Biochemist: Our target is a carboxypeptidase regulatory-like domain-containing protein from Xanthomonadales. The site is a face of strands with adjoining loops, and the binder is an antibody Fv.

Target: MLHRRRLATLLLCSVLGAGSAHAQSSTLIGTTSDASTHEPLAGVRMTARGANGGTPTTVATDSSGNYRLTDLAPGTYTLQWDKPGYFTFVRADVQVRPNRTLRVNTELLPMAQSD

Starting design: VH: EVQLVQSGAEVKKPGSSVKVSCKASGYTFLFSQTHWVRQAPGQSLEWIGYILYFFGLTDYNQKFKNRATLTVDNPTNTAYMELSSLRSEDTAFYYCVNENSFLFYWGQGTLVTVSS VL: DIQLTQSPSTLSASVGDRVTITCRASESLTLGGVNFLTWFQQKPGKAPKLLMYAGDELASGVPSRFSGSGSGTEFTLTISSLQPDDFATYYCQQQLSPIFSFGQGTKVEVK

This is the structural model for those sequences.
């Protein structure tokens, strides 16, 4: 009787120890370009703000205008793009699904140069 | 040019509230961020929070999260900062700061004095 | 939270001196080749004024004697030849996070 209970307890611990409750992660990628020239924009700050609060996550575009944001919790995000010389762009209500990669491509409007 | 004009100085008693206004001209708050920053006399700058104008999205320094409220009024192009449960330590110049893609424009400041 | 530490806290200088102010960040402010570091100038009784953004870009109307340098966690503001108008307090601020943080300030005063 006692030996069978010990074996059953060890098996239950092993089954319950499987990583079934760990946080899921998602990826957000995209390109950012100049809306007038269509050239890629390096150094654009992209900020992701989750609807549930927490610290905003920030990345920047590379020399080809690409950004990649990994390890996002699933949920609803407000995304913001900034670069000196360009108007800020904001996209609300972006749904990030569990264990998926979402692509969001964006064009930024240059601020008008007046004479 | 962007110009931010704030409401005038206020003298308040402990436990009351203050609401400071910040009106923009030469540029709308649309698609920009308005930050609120305070500076006690002779002290450094302290961030209170921001509001993202078009969407009304706010974030606050945890120190102020339960006492500060940031709002905007689109028709008048005016931002507001309300601070409740005032204490003597809240005596400071309060500034609105408009940010658009790394450019900053500061209001002239509003002195709020909290004294018994 | 990104913390910024300026040095020195106070600096005594004469007109014509070369002045250097350092801002150290608790984490890198460089992303995608851009330095997310801003400098403000504040004179007594006045609101702060934008001096530089992106680490080294002069704001409109700022004299060329001001320059910025650095990357990663360490940035400097340099005044090549101090003028009477430059006696002020200087603050660094990070733009990597929309949650503002400021350095404690560096006061440049007459020797």
């Amino acid at each position: 009787m006692l030996h069978r209970r010990r074996l059953a307890t060890l098996l239950l611990c092993s089954v319950l120890g499987a990583g079934s409750a760990h946080a899921q992660s998602s990826t957000l990628i995209g390109t950012t370009s100049d809306a007038s020239t269509h050239e890629p924009l390096a150094g654009v700050r992209m900020t992701a703000r989750g609807a549930n609060g927490g610290t905003p996550t920030t990345v920047a575009t590379d020399s080809s205008g690409n950004y990649r944001l990994t390890d996002l919790a699933p949920g609803t995000y407000t995304l913001q793009w900034d670069k000196p010389g360009y108007f800020t762009f904001v996209r609300a209500d972006v749904q990030v699904r569990p264990n998926r990669t979402l692509r969001v491509n964006t064009e930024l409007l240059p601020m008008a140069q007046s004479d | 040019e962007v110009q931010l004009v704030q409401s005038g100085a206020e003298v308040k008693k402990p436990g009351s509230s203050v609401k400071v206004s910040c009106k923009a001209s030469g540029y709308t708050f649309l698609f920009s961020q308005t930050h609120w920053v305070r500076q006690a006399p002779g002290q450094s700058l302290e961030w209170i929070g921001y509001i993202l104008y078009f969407f009304g999205l706010t974030d606050y320094n945890q120190k102020f999260k339960n006492r500060a409220t940031l709002t905007v009024d689109n028709p008048t192009n005016t931002a507001y900062m309300e601070l409740s449960s005032l204490r003597s330590e809240d005596t400071a110049f309060y500034y609105c700061v408009n940010e658009n893609s790394f450019l900053f424009y500061w209001g002239q400041g509003t002195l709020v004095t909290v004294s018994s | 939270d990104i913390q910024l530490t300026q040095s020195p806290s106070t600096l005594s200088a004469s007109v014509g001196d070369r002045v250097t102010i350092t801002c150290r960040a608790s984490e890198s402010l460089t992303l995608g080749g851009v330095n997310f570091l801003t400098w403000f100038q504040q004179k007594p009784g006045k609101a702060p004024k934008l001096l530089m953004y992106a680490g080294d870009e002069l704001a409109s109307g700022v004299p060329s004697r001001f320059s910025g340098s650095g990357s990663g966690t360490e940035f400097t503001l340099t005044i090549s030849s101090l003028q009477p108008d430059d006696f002020a307090t200087y603050y660094c601020q990070q733009q990597l996070s929309p949650i503002f943080s400021f350095g404690q300030g560096t006061k440049v005063e007459v020797k």

Structural biologist: The structures and every effect on binding come from computation, not experiment. H: and L: mark the heavy and light chains, each numbered sequentially; target residues have no prefix.

Biochemist: What does the first round, H:p.Ser101Gly/L:p.Pro98Leu, do?

Structural biologist: H:Ser101 in CDR-H3 hydrogen-bonds to Lys83, Tyr86 and Thr88; L:Pro98 in CDR-L3 touches Thr47, Arg49 and Pro56. Predicted affinity increases, so both mutations carry forward. Glycine's backbone bonds to Thr88, leucine meets Thr47 and Gln80, and H:Phe31 and H:Asn100 reach Thr88. Losing the serine side chain may let the heavy chain settle closer.

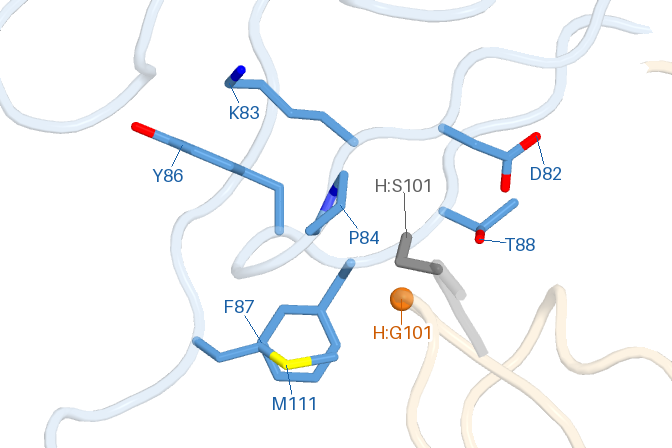
H:p.Ser101Gly near Lys83, Tyr86 and Thr88, with the old side chain gray, the new orange and the target blue. These views use one predicted model apiece and draw its polar contacts as dashes; the description keeps to bonds found in a majority of the models.

Biochemist: From there, H:p.Leu57Ile/H:p.Gly101Tyr?

Structural biologist: H:Leu57 in CDR-H2 rests on Thr78, and H:Gly101 bonds to Thr88. Predicted affinity decreases sharply. No reliable pose emerges, so crowding by tyrosine is only a guess.

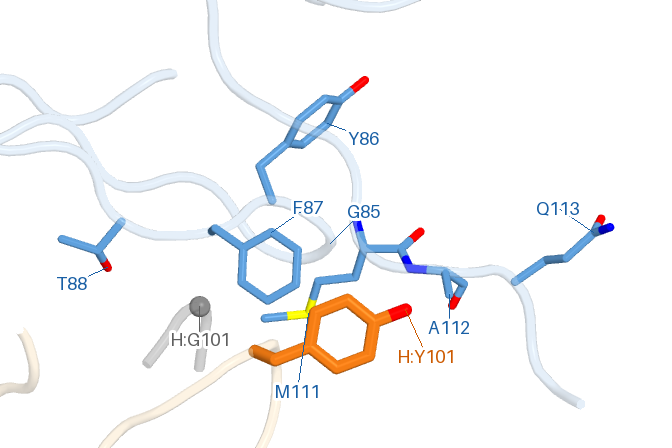
H:p.Gly101Tyr overlaid on the earlier pose, near Gly85, Tyr86 and Phe87.

Biochemist: And H:p.Phe31His/L:p.Val34Thr?

Structural biologist: H:Phe31 in CDR-H1 covers Thr88, Phe89 and Val90; L:Val34 in CDR-L1 touches Gly43 and Pro84. Here predicted affinity decreases. Histidine only grazes Thr88 and Val90, and threonine keeps just Gly43. Either loss of packing could be responsible.

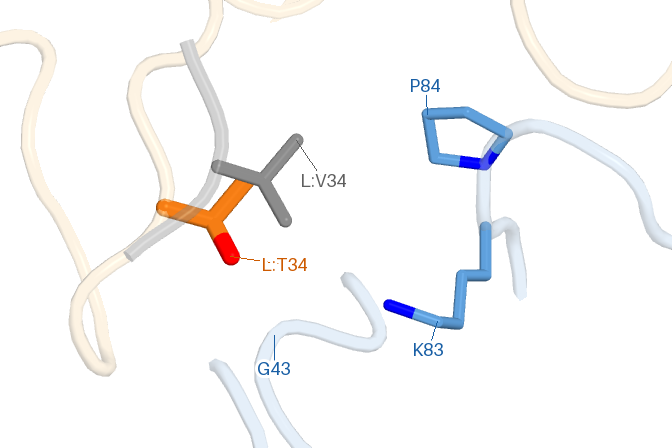
L:p.Val34Thr beside Gly43, Lys83 and Pro84.

Biochemist: What about H:p.Leu57Met/L:p.Leu31Pro?

Structural biologist: H:Leu57 contacts Thr78, and L:Leu31 in CDR-L1 lies against Val59 and Ala60. There is a large decrease in predicted affinity. Methionine adds Arg49, but proline hardly reaches Ala60, and L:Gly32 loses its backbone bond with Gly43. Proline's rigid ring may distort the loop.

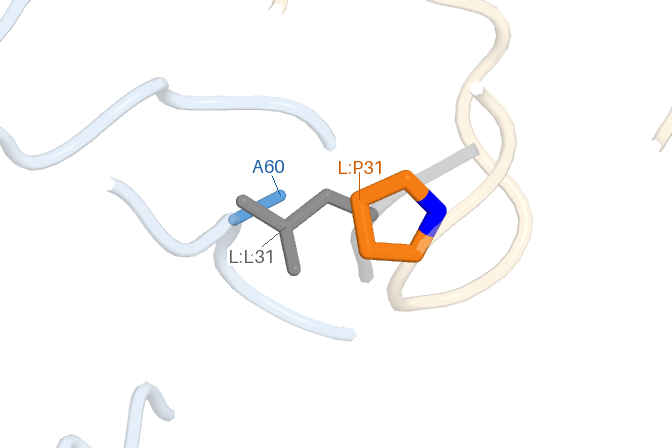
L:p.Leu31Pro near Ala60, with the old binder overlaid on the new pose.

Biochemist: How does H:p.Phe102Gly/L:p.Leu98Phe fare?

Structural biologist: H:Phe102 in CDR-H3 spans Asp82, Lys83 and Pro84; L:Leu98 meets Thr47 and Gln80. Predicted affinity decreases. Glycine holds no stable contact, and the new light-chain ring on Thr47, Arg49 and Pro56 apparently cannot compensate.

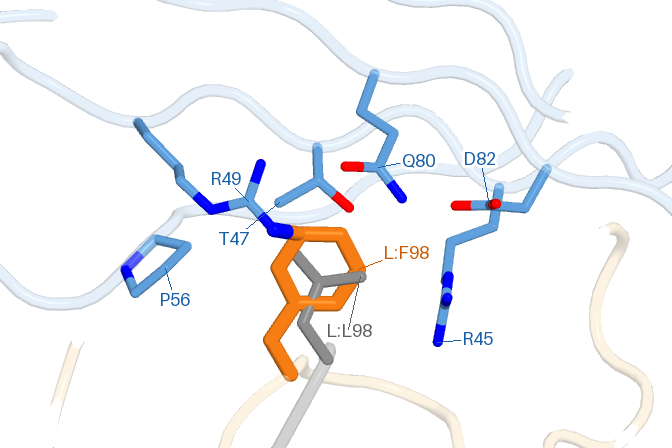
L:p.Leu98Phe among Thr47, Arg49, Pro56 and Gln80.

Biochemist: And L:p.Val34Thr/L:p.Gln95Gly?

Structural biologist: L:Val34 touches Gly43 and Pro84, while the backbone of L:Gln95 in CDR-L3 bonds to Arg45. Predicted affinity increases, making this the best design so far. Threonine keeps valine's packing and adds a hydrogen bond to Lys83, as its similar shape and hydroxyl allow. Glycine retains the Arg45 bond, and H:Gly101 switches from Thr88 to Gly85's backbone. The same threonine lacks the Lys83 bond in round three, so its value probably depends on context.

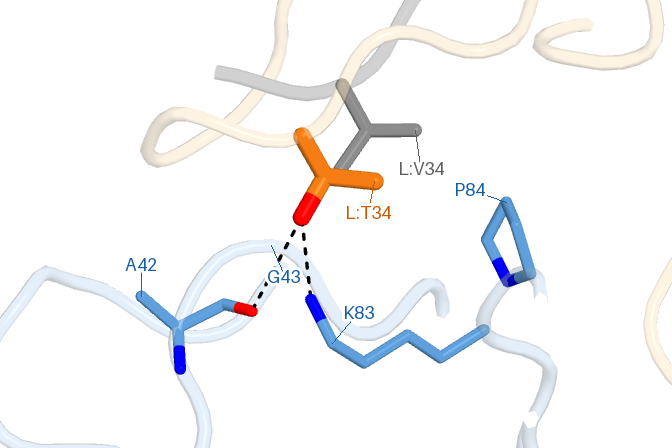
L:p.Val34Thr with Ala42, Gly43, Lys83 and Pro84.

Biochemist: What comes of H:p.Phe29Leu/H:p.Phe54Val?

Structural biologist: H:Phe29 in CDR-H1 leans on Phe87; H:Phe54 in CDR-H2 has no lasting contact. Predicted affinity decreases steeply. Neither replacement engages the target, and H:Phe31 loses its packing. One or both rings may hold these loops in position.

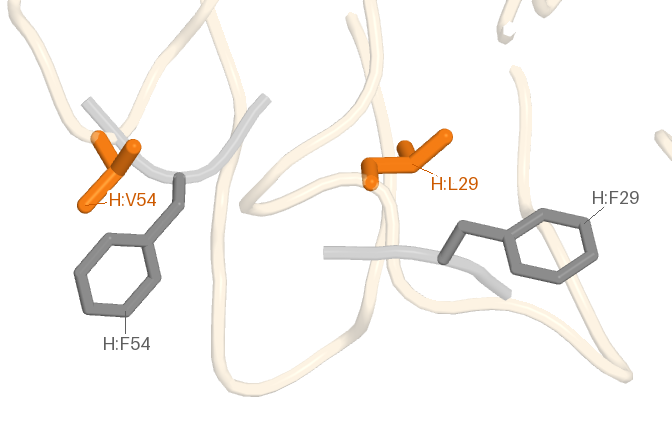
H:p.Phe29Leu/H:p.Phe54Val, with the old binder overlaid on the new pose and no target residue near enough to draw.

Biochemist: And H:p.Phe102Ile/L:p.Leu31Tyr?

Structural biologist: H:Phe102 sits on Lys83 and Pro84, L:Leu31 on Ala60. This pair greatly decreases predicted affinity. Isoleucine keeps only Pro84, tyrosine adds Val59, and the pose shifts, detaching H:Phe31. New hydrogen bonds to Gln80 and Asp82 seem a poor trade for that packing.

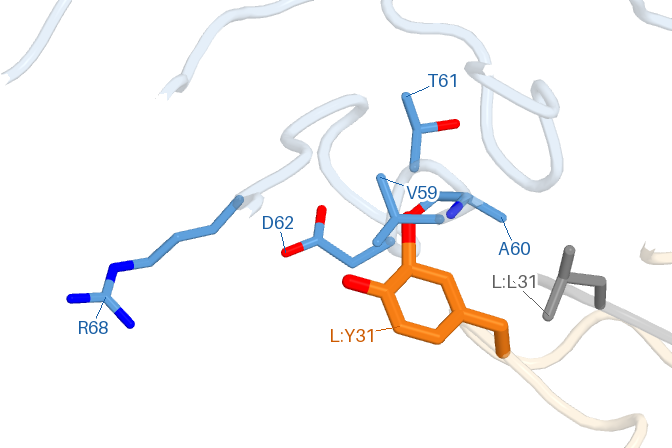
L:p.Leu31Tyr near Val59, Ala60 and Asp62.

Biochemist: How about H:p.Phe29Leu/H:p.Gln33Ala?

Structural biologist: H:Phe29 contacts Phe87, while nearby H:Gln33 brushes Gln80, Asp82 and Thr88. Predicted affinity decreases substantially. Both positions lose contact, the binder moves, and H:Phe31 again comes away. The shared mutation points to H:Phe29 as a support, without isolating it.

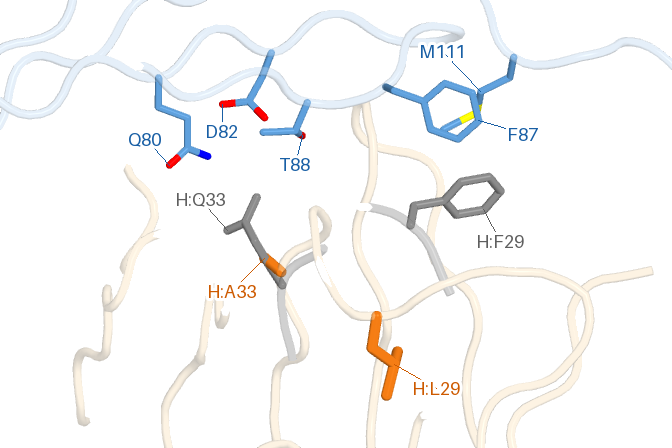
H:p.Phe29Leu/H:p.Gln33Ala with Gln80, Asp82, Phe87 and Thr88.

Biochemist: What does H:p.Leu57Gly/H:p.Gly101Leu do?

Structural biologist: H:Leu57 touches Thr78, and H:Gly101 pairs with Gly85's backbone. The result is a large decrease in predicted affinity. Thr78 is released, and the new leucine meets Arg45 and Pro84 in a shifted pose. Its bulk may displace the heavy chain, which gains a salt bridge to Arg45 but loses packing along Thr88 to Val90.

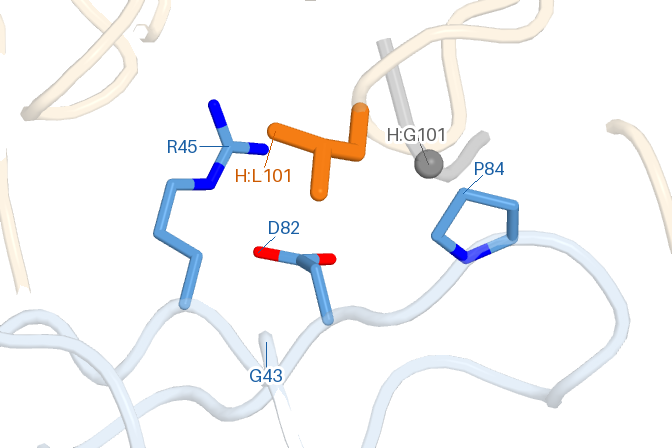
H:p.Gly101Leu near Arg45 and Pro84, with the old binder overlaid on the new pose.

Biochemist: And H:p.Phe29Leu/H:p.Phe31His?

Structural biologist: Together these rings cover Phe87 through Val90. Predicted affinity decreases sharply. Leucine loses Phe87, histidine merely skims Thr88, and the pose shifts, costing contacts in the other heavy-chain loops. CDR-H1 probably helps orient the whole chain.

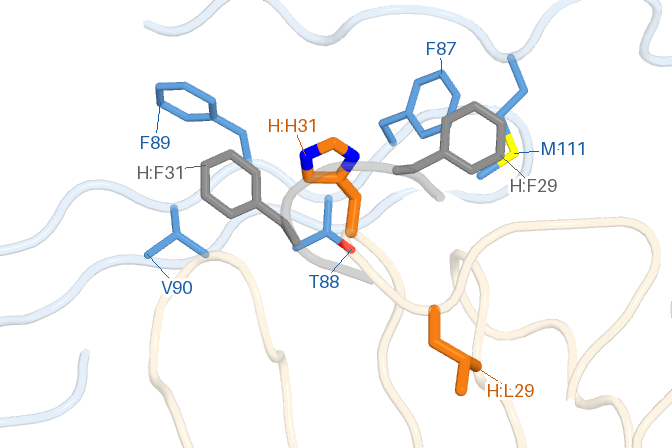
H:p.Phe29Leu/H:p.Phe31His along Phe87, Thr88, Phe89 and Val90.

Biochemist: What about H:p.Phe31Asn/L:p.Gly32Glu?

Structural biologist: H:Phe31 covers Thr88 to Val90; L:Gly32 in CDR-L1 lightly touches Ala42, Gly43 and Thr61. Predicted affinity increases, and both mutations stay. Asparagine keeps only Val90, so that ring is dispensable here. Glutamate lies against Ala42 and Asp62. Its added surface may help, but Asp62 is also negative, and the contacts don't fully explain the gain.

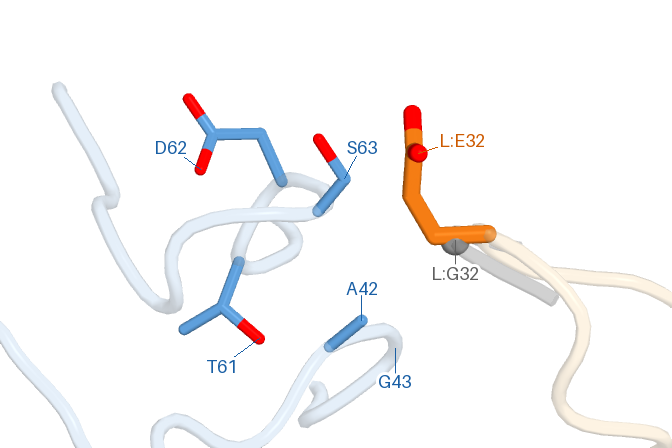
L:p.Gly32Glu beside Ala42, Gly43, Thr61 and Asp62.

Biochemist: How does L:p.Leu31Trp/L:p.Thr34Met fare?

Structural biologist: L:Leu31 touches Ala60; L:Thr34 nestles against Gly43 and Pro84, hydrogen-bonding to Lys83 and Ala42's backbone. Predicted affinity decreases greatly. The pose is too uncertain to read, though extra bulk and the missing hydroxyl are plausible causes.

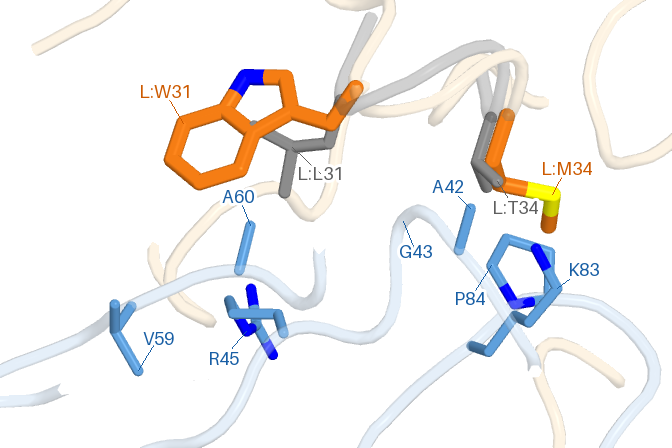
L:p.Leu31Trp/L:p.Thr34Met overlaid on the earlier pose, near Ala42, Ala60 and Lys83.

Biochemist: And H:p.Leu57Pro/H:p.Gly101His?

Structural biologist: H:Leu57 now rests on Arg49 and Thr78, and H:Gly101 bonds to Gly85. A steep decrease in predicted affinity follows, with no dependable pose. Crowding at H:101 would fit, but every larger residue tried there comes with a mutation at H:57.

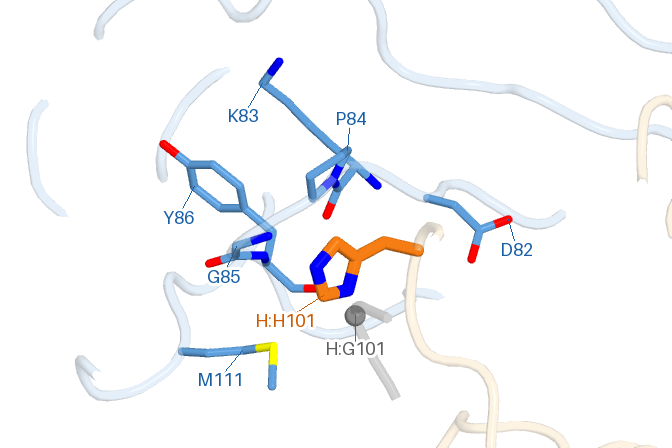
H:p.Gly101His near Lys83, Pro84, Gly85 and Tyr86.

Biochemist: What of H:p.Phe55Gly/L:p.Gly95Thr?

Structural biologist: H:Phe55 in CDR-H2 covers Val90 and Ala92; L:Gly95's backbone bonds to Arg45. Predicted affinity decreases sharply. Threonine preserves that bond, but the ring's contacts vanish and the pose shifts, breaking the bonds to Gly85 and Lys83. A lost hydrophobic anchor is a likely contributor.

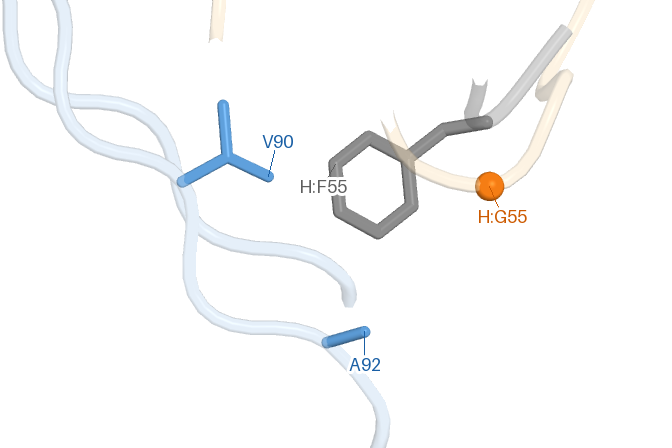
H:p.Phe55Gly beside Val90 and Ala92.

Biochemist: Which design is best overall?

Structural biologist: The one from round twelve, carrying H:p.Phe31Asn/H:p.Ser101Gly and L:p.Gly32Glu/L:p.Val34Thr/L:p.Gln95Gly/L:p.Pro98Leu. Its predicted affinity is far above the start, and its interface is confidently modelled.

Final design: VH: EVQLVQSGAEVKKPGSSVKVSCKASGYTFLNSQTHWVRQAPGQSLEWIGYILYFFGLTDYNQKFKNRATLTVDNPTNTAYMELSSLRSEDTAFYYCVNENGFLFYWGQGTLVTVSS VL: DIQLTQSPSTLSASVGDRVTITCRASESLTLEGTNFLTWFQQKPGKAPKLLMYAGDELASGVPSRFSGSGSGTEFTLTISSLQPDDFATYYCQQGLSLIFSFGQGTKVEVK

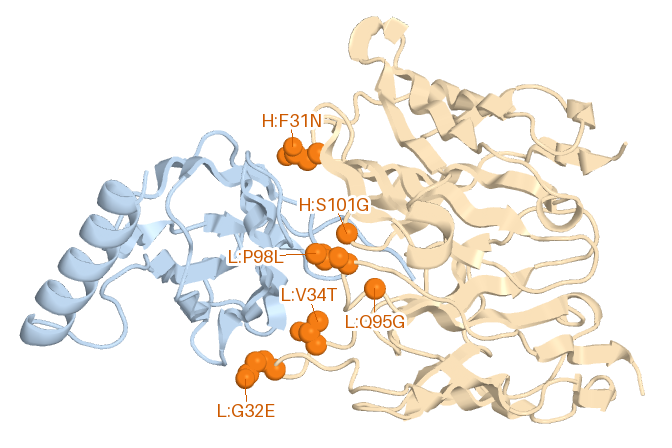
The final complex, with the target pale blue, the binder pale orange and side chains that differ from the start as orange spheres.

Biochemist: So what does this target want?

Structural biologist: The predictions favor hydrophobic packing by H:Leu52 and H:Phe55 around Val90, and aromatic rings at H:102, L:36 and L:53 around Pro84. They also favor leucines at H:57, L:31 and L:98, against Thr78, Ala60 and Thr47 respectively.

Polar partners complete the modelled fit: H:Tyr50 and H:Asp59 for Arg49, H:Asn100 for Thr88, L:Thr34 for Lys83, and the CDR-L3 backbone for Arg45. Glycine suits H:101 and L:95, where the backbone does the bonding, while H:31 and L:32 accept polar side chains.

Since mutations come in pairs, single-position lessons remain inferences. Still, the predictions argue against bulk at H:101, proline or large aromatics at L:31, and removing the rings at H:29, H:55 or H:102.